Client: The target is the transcriptional regulator BlaI, from Actinomycetes.

Target sequence: MKRLGDLEAEVMNVLWQCDRPQSVHDLRERMADRNPAYTTILTVVTHLHEKGWVERTKQSRAYLYSPVQSRAEATSQALREILDTSTDSAAVLMHFAKTVTDDELDALRGNLPDANR

Starting minibinder sequence: SAARARKIAEGKEIKNEVVAKYKKYLRRKRAGGGDDDDDDDDDDEEFTAEQMQIEIDDQLAYIEDLEDKELKEEFLSELKEAEAQ

Folding the sequences together gives this model.
């Protein structure tokens, strides 16, 4: 999955906060403090769609956009890609495991795909 | 209401932006006519006919949701005038 630019990341953050698909006009309203130009947001969502970050559905004449994955799913995929490009992913995981909190460990034990409950 | 008036004013601003982009798209298409595929020197990725139609349709949908017939007629008229140039 390709890296996001700053504005692309901000659009994704807005979309992950929404509970329904959003139009370009909706996104512009939700980003009013930045006040990006309409055509800039349209370019960004077009790029996000090409990169596989958003899906779009036509409602009447216009597209509505929504994330393909949840934030957690997208973050997990990015972590997997980092590990896959590592020459020694086991060592990377060992160093990361030293930082795991008790709460994270409990969540992992409860949700491993092949763990007995 | 003040919220509706603000949305109409914003719609007019964006309409002008889309029309200006459409005029630029048409000028480029007439001037460049496919003689030399000059993708190197494109201003934006929005020069394709598909992208321009998406922008027009998106703005038209917004104006239709505002239920402002005068703004819609103005938008369509300006698009037709651009095509006649």
């Amino acid at each position: 999955m390709k890296r996001l630019g700053d504005l692309e990341a901000e659009v994704m953050n807005v979309l992950w906060q929404c509970d329904r698909p959003q139009s370009v006009h909706d996104l512009r309203e939700r980003m009013a403090d930045r006040n990006p130009a309409y055509t800039t947001i349209l370019t960004v969502v077009t790029h996000l769609h090409e990169k596989g970050w958003v899906e779009r559905t036509k409602q009447s004449r216009a597209y509505l956009y929504s994330p393909v994955q949840s934030r957690a799913e997208a973050t997990s995929q990015a972590l997997r890609e980092i590990l896959d490009t590592s020459t020694d992913s086991a060592a990377v995981l060992m160093h990361f495991a030293k930082t795991v909190t008790d709460d994270e460990l409990d969540a992992l034990r409860g949700n491993l795909p092949d763990a007995n409950r | 209401s003040a919220a509706r008036a603000r949305k109409i004013a914003e719609g007019k601003e964006i309409k002008n932006e889309v029309v200006a982009k459409y005029k630029k798209y048409l000028r480029r298409k007439r001037a460049g006519g496919g003689d030399d595929d000059d993708d190197d020197d494109d201003d934006d990725e929005e020069f394709t006919a598909e992208q321009m139609q998406i922008e027009i349709d998106d703005q038209l949908a917004y104006i239709e949701d505002l239920e402002d017939k005068e703004l819609k007629e103005e938008f369509l008229s300006e698009l037709k005038e651009a095509e006649a140039q």

Consultant: All structures and binding effects here are model predictions, not experimental findings.

Client: For the first trial, is p.Glu17Pro + p.Glu46Trp + p.Leu60Ile likely to make the binder stickier toward the target?

Consultant: No, likely far less sticky, so the starting design remains our reference, the best so far. There, binder Glu17 hydrogen-bonds to target Thr39, binder Glu46 to target Thr43, and binder Leu60 rests against target Arg61. The variant cannot be placed reliably. Proline may disrupt the first helix, but no swap is isolated.

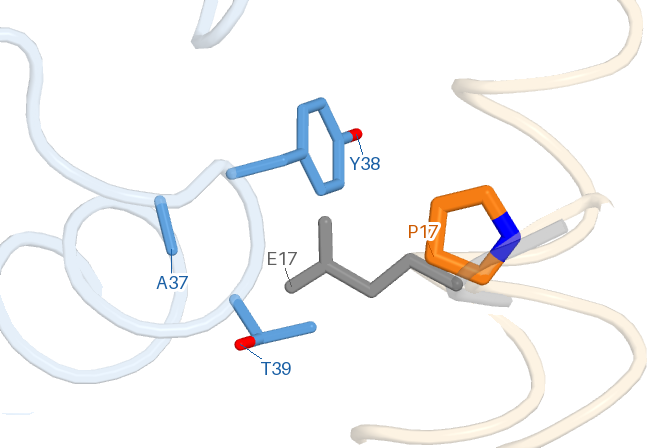
The p.Glu17Pro swap near target Tyr38 and Thr39, with the old side chain gray, the new one orange and target residues blue. In every panel, a dashed line is a polar contact in that particular model; the description keeps to bonds found in a majority of the models.

Client: Compare the p.Asp57Asn variant with the reference: which binds more tightly?

Consultant: Neither; their predictions look equivalent, and the reference stays. Position 57, in the binder's second helix, lies against target Arg61 with either side chain. That contact apparently does not need a negative charge.

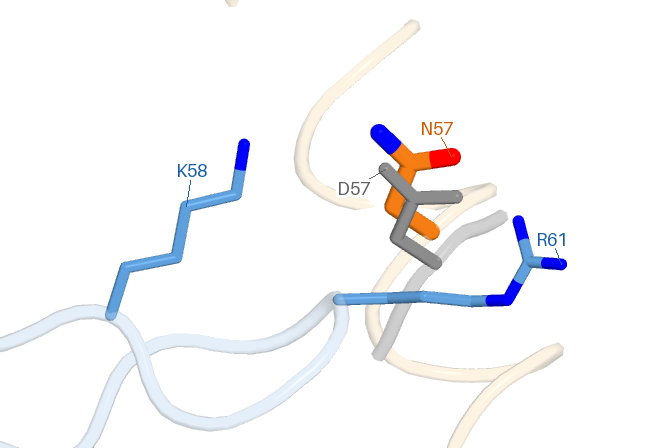
The p.Asp57Asn swap beside target Lys58 and Arg61.

Client: Would p.Ile54Leu + p.Glu55Ile + p.Tyr62Gln be a gain or a loss for binding?

Consultant: A predicted loss, so none is kept. These second-helix positions retain their respective target partners, Tyr63, Leu42 and His25. Binder Ile55 also reaches target Thr39, and binder Gln62 adds a hydrogen bond to target His25. Elsewhere, however, binder Glu10 loses its salt bridge to target Arg28, and binder Gln51 its hydrogen bond to target Thr46. The contacts offer no clear culprit.

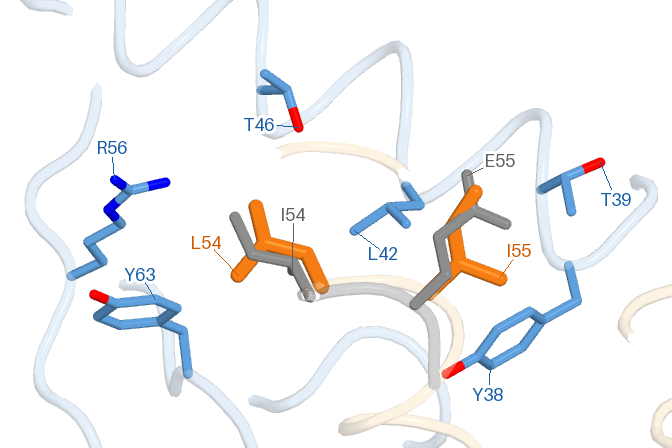
The p.Ile54Leu + p.Glu55Ile swaps near target Thr39, Leu42 and Tyr63.

Client: Is p.Glu10Ala likely to make the binder stickier?

Consultant: No, likely unchanged, so the binder keeps Glu10. Alanine removes the salt bridge between the first helix and target Arg28, while binder Ile14 gains contact with that arginine. Either the bridge contributes little or the new packing compensates.

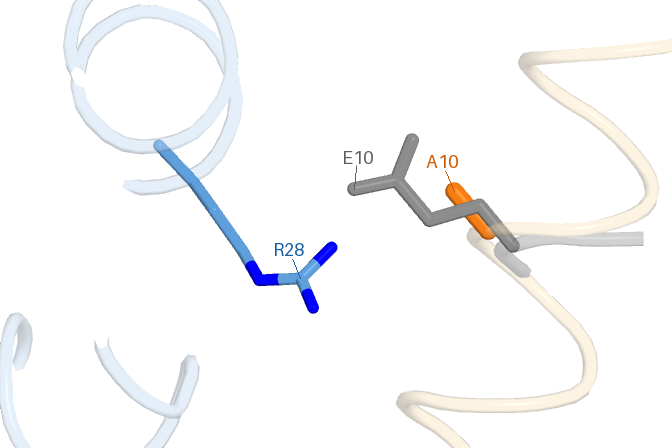
The p.Glu10Ala swap beside target Arg28.

Client: Which binds more tightly, the p.Glu46Val variant or the reference?

Consultant: Neither, by prediction, and the reference stands. This binder loop position trades a hydrogen bond to target Thr43 for nonpolar contact, while binder Lys21 picks up a hydrogen bond to the same threonine. The glutamate seems replaceable.

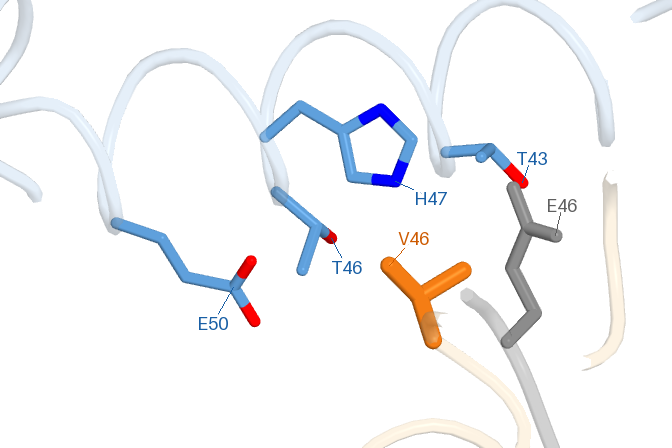
The p.Glu46Val swap near target Thr43 and Thr46, with the old binder overlaid on the new pose.

Client: Would p.Lys7Tyr + p.Val18Arg + p.Glu64Tyr be a gain or a loss?

Consultant: A large predicted loss, and all are dropped. In the reference, binder Lys7 grazes target Glu29, binder Val18 sits against target Tyr38, and binder Glu64 forms a salt bridge with target Arg61. The variant has no trustworthy bound arrangement. Putting a long, charged residue into a compact nonpolar contact could hurt, as could removing the bridge, but this trial cannot separate them.

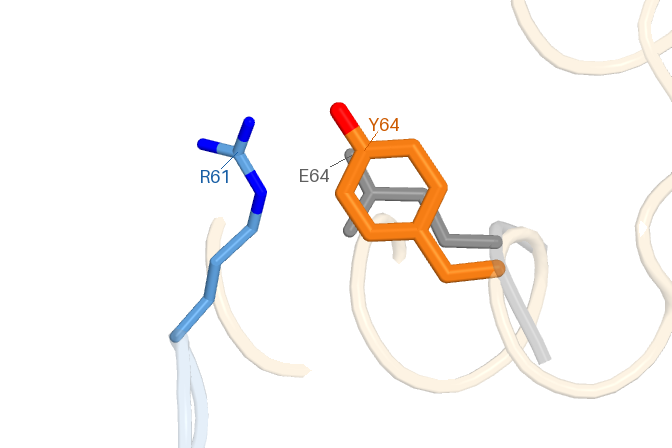
The p.Glu64Tyr swap beside target Arg61, with the variant overlaid on the earlier design's pose.

Client: Is p.Glu55Met likely to make the binder stickier?

Consultant: Yes, likely stickier, and this becomes the reference. Binder Glu55 lies against target Leu42, a nonpolar neighbor that offers nothing to its charge. Methionine keeps that contact and also reaches target Tyr38, although binder Gln51 loses its hydrogen bond to target Thr46. Removing a charge from this greasy patch plausibly helps; whether the added contact matters is less clear.

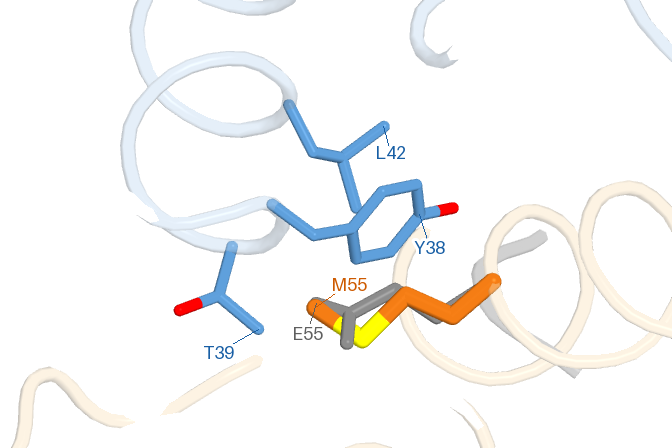
The p.Glu55Met swap among target Tyr38, Thr39 and Leu42.

Client: Compare p.Ala3Lys + p.Gly11Ala + p.Asp58Asn with that reference: which binds more tightly?

Consultant: The reference is predicted to, so it stays. Binder positions 3 and 11 make no lasting target contact before or after. Binder Asp58 hydrogen-bonds to target His25 and Tyr38 and leans on that tyrosine. Asparagine gives these up, stays against target Ala62 and bonds to the backbone of target Tyr63. Binder Ile14 also leaves target His25, and binder Asp57 loses a salt bridge to target Lys58. That makes p.Asp58Asn the main suspect, though unproven.

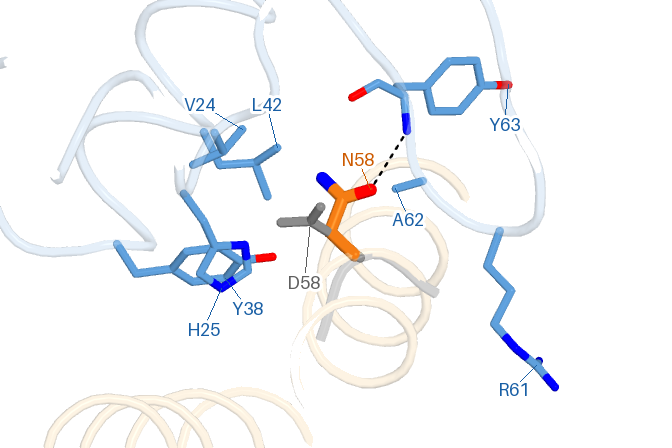
The p.Asp58Asn swap among target His25, Tyr38, Ala62 and Tyr63.

Client: Would p.Leu60Met be a gain or a loss?

Consultant: Neither one, as modelled, so leucine stays. Both side chains reach from the binder's second helix to target Arg61. Arginine has a nonpolar stem, which either can presumably cover about equally well.

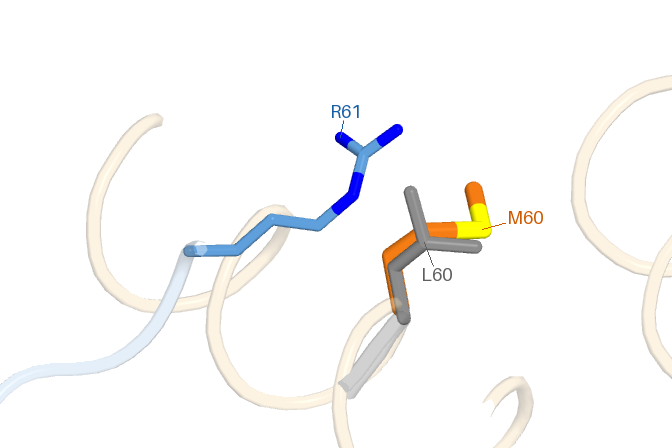
The p.Leu60Met swap beside target Arg61.

Client: Is p.Glu10Ile + p.Glu50Lys + p.Met55Phe likely to make the binder stickier?

Consultant: No, likely far less sticky, and none is kept. Two salt bridges disappear: binder Ile10 only brushes target Arg28, and binder Lys50 puts a positive charge beside target Arg56, which the glutamate attracts. Binder Phe55 still meets target Leu42 but trades target Tyr38 for Thr39. Since losing the first bridge alone is tolerated, repulsion or the rigid ring seems the likelier cause.

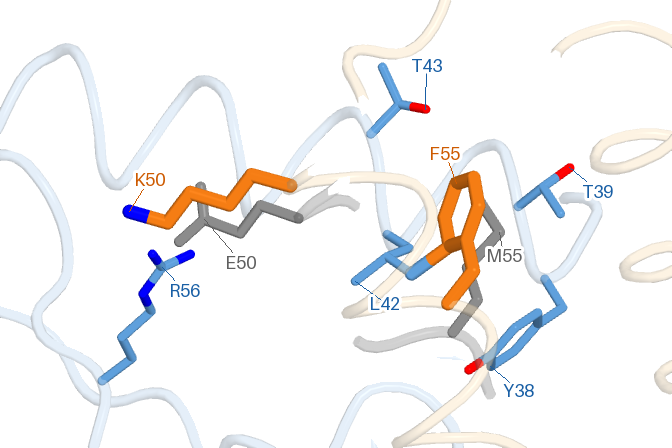
The p.Glu50Lys + p.Met55Phe swaps near target Tyr38, Thr39, Leu42 and Arg56.

Client: Which binds more tightly, p.Glu10Asp + p.Glu45Arg + p.Gln59His or the reference?

Consultant: Neither; they are computed to be about equal, and the reference remains. Binder Asp10 preserves the salt bridge to target Arg28, and binder His59 preserves the hydrogen bond to target His25. Position 45, in the binder's loop, loses only a glancing contact with target Thr43. The swaps at 10 and 59 appear to supply much the same chemistry as before.

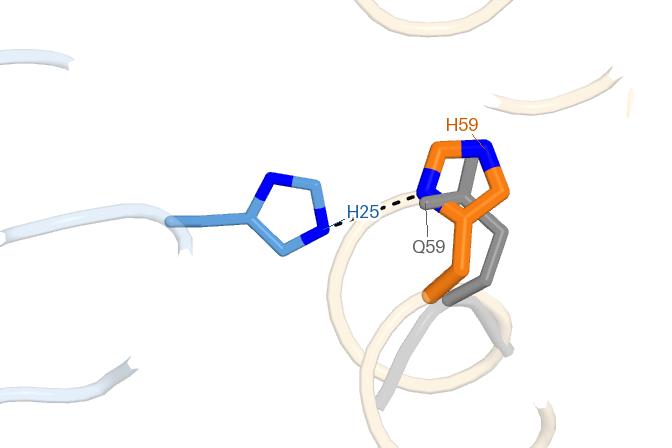
The p.Gln59His swap beside target His25.

Client: Would p.Gly11Ala + p.Ile14Val + p.Glu45Thr be a gain or a loss?

Consultant: A predicted gain, and all three join Met55 in the reference. Binder Val14 fits against target His25 and Tyr38, as isoleucine does. Binder position 11 still has no stable target contact, and Thr45 gives up the faint touch on target Thr43. Binder Asp58 even loses its hydrogen bond to target His25, so the contacts do not explain the gain. Alanine may steady the first helix better than glycine, but no single swap can take credit.

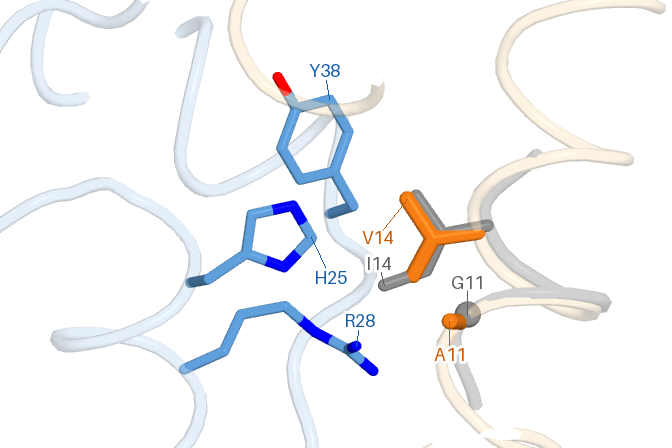
The p.Gly11Ala + p.Ile14Val swaps near target His25, Arg28 and Tyr38.

Client: Is p.Gln59Lys likely to make the binder stickier?

Consultant: No, likely far less sticky, so glutamine stays. Binder Gln59 hydrogen-bonds to target His25, whereas lysine merely skims target Tyr38. Binder Val14 also comes away from target His25, and binder Phe47 from target Thr39. Glutamine and histidine can each donate or accept a hydrogen bond, while charged lysine only donates, which may explain why it suits this spot so poorly.

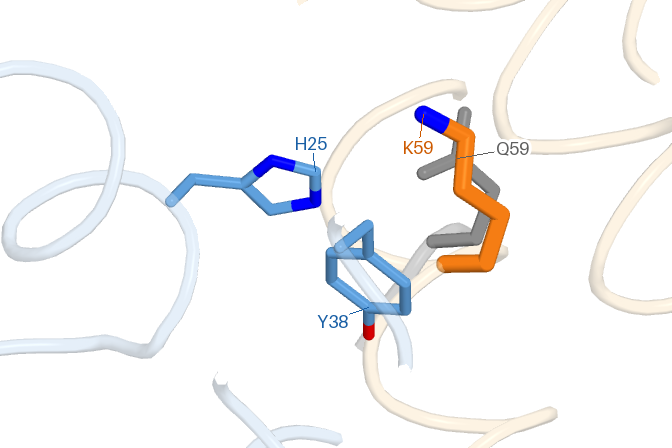
The p.Gln59Lys swap near target His25 and Tyr38.

Client: Compare p.Lys7Glu + p.Glu17Asn + p.Gln51Tyr with the reference: which binds more tightly?

Consultant: The reference does, by a wide predicted margin, and it stays. Binder Glu17 hydrogen-bonds to both the backbone and side chain of target Thr39; the shorter asparagine holds neither. Binder position 7 loses its marginal contact with target Glu29. Binder Tyr51 engages target Leu42 and Thr46 more fully than glutamine and bonds to target Thr43, yet binder Val14, Phe47 and Met55 each lose a packing contact. The missing glutamate or the bulky tyrosine may unsettle the fit.

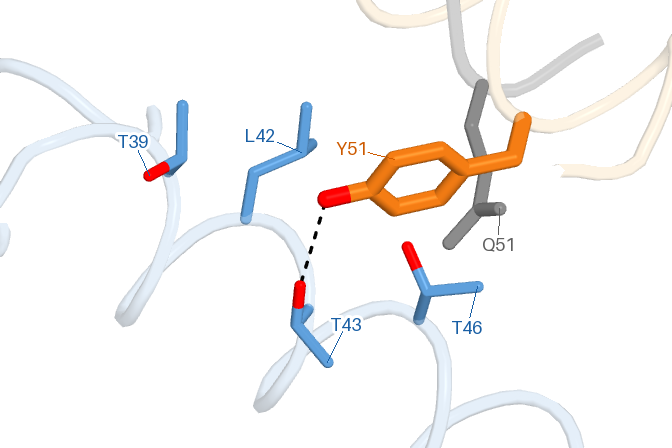
The p.Gln51Tyr swap near target Leu42, Thr43 and Thr46.

Client: Would p.Met55Gly be a gain or a loss?

Consultant: Neither one, the predictions say, so methionine stays. Glycine hardly reaches target Tyr38 and Leu42, but binder Phe47 now contacts that leucine. Binder Glu17 meanwhile trades its side-chain bond and packing with target Thr39 for a bond to the backbone of target Tyr38. Neighbors may be compensating, or the earlier gain may owe more to removing glutamate than to methionine's bulk.

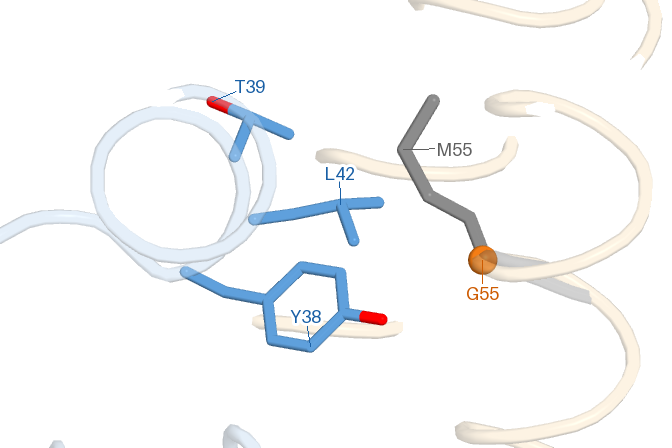
The p.Met55Gly swap near target Tyr38, Thr39 and Leu42.

Client: Is p.Glu50Asp likely to make the binder stickier?

Consultant: No, likely unchanged, and glutamate is retained. The shorter aspartate, in the binder's second helix, loses the salt bridge to target Arg56. That bridge therefore seems dispensable, although removing an attraction is different from introducing a repulsion, as lysine does here.

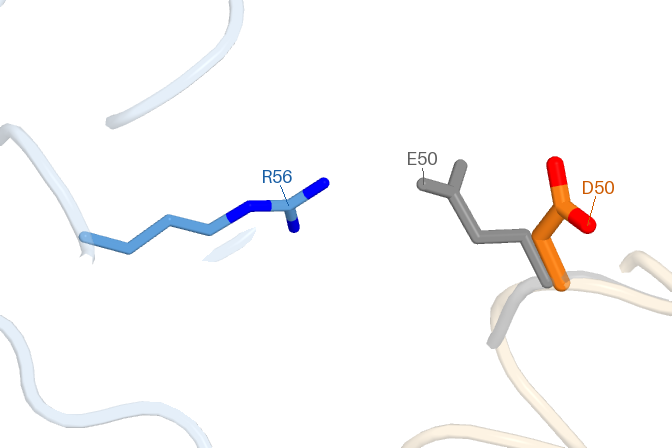
The p.Glu50Asp swap beside target Arg56.

Client: Which binds more tightly, p.Val14Leu + p.Asp57Glu + p.Leu60Gln or the reference?

Consultant: The reference is expected to bind far more tightly, so these are dropped. Binder Glu57 keeps the salt bridge to target Lys58, and both it and binder Gln60 still touch target Arg61. Binder Leu14 keeps target Tyr38 but loses target His25, and binder Gln59 loses its bond to that histidine. Leucine's shape may disturb this region, though the other swaps could contribute.

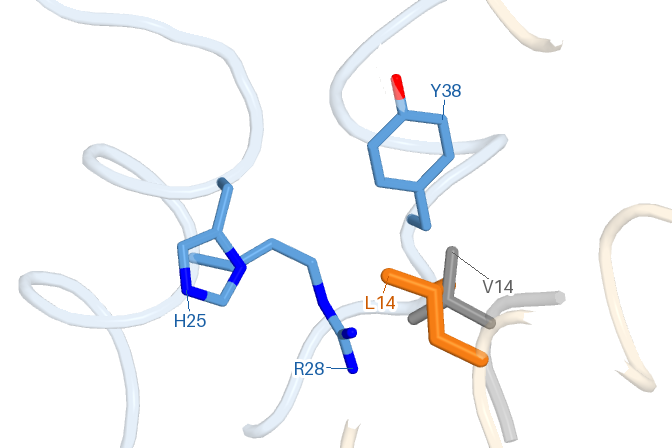
The p.Val14Leu swap near target His25, Arg28 and Tyr38.

Client: Which design is best overall?

Consultant: The one carrying p.Gly11Ala + p.Ile14Val + p.Glu45Thr + p.Glu55Met. It is predicted to bind far better than the start, with a confidently modelled interface.

Final sequence: SAARARKIAEAKEVKNEVVAKYKKYLRRKRAGGGDDDDDDDDDDTEFTAEQMQIMIDDQLAYIEDLEDKELKEEFLSELKEAEAQ

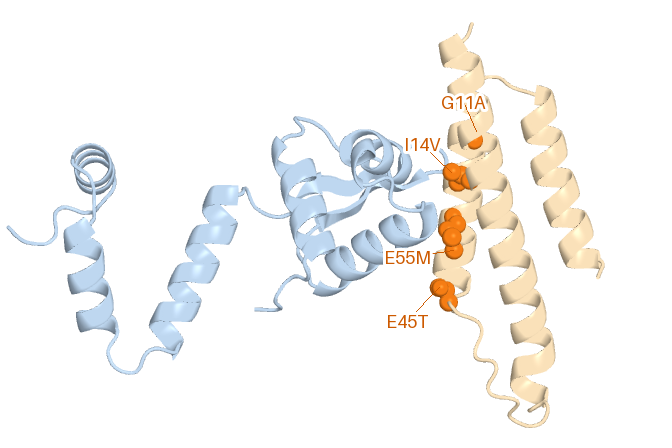
The final complex, with the target pale blue, the binder pale orange and side chains that differ from the start as orange spheres.

Client: So what does this target want from a binder?

Consultant: The predictions favor a close fit around target His25 and Tyr38. On the binder, that means compact nonpolar residues such as valine at 14 and 18, aspartate at 58, and glutamine or histidine at 59. Every variant that loses the contact between binder position 14 and target His25 fares worse.

They also favor an uncharged binder position 55 beside target Leu42, where methionine beats glutamate and glycine does about as well as methionine. Binder Glu17 against target Thr39 looks worth keeping, as do leucine or methionine at binder 60 and glutamate at 64 against target Arg61. The salt bridges to target Arg28 and Arg56 each appear optional.

The clearest thing to avoid is lysine at binder 59. Proline or asparagine at 17, arginine at 18, leucine at 14, lysine at 50 and asparagine at 58 also look risky in the binder, though that evidence, like the case for Glu64, comes only from combined swaps.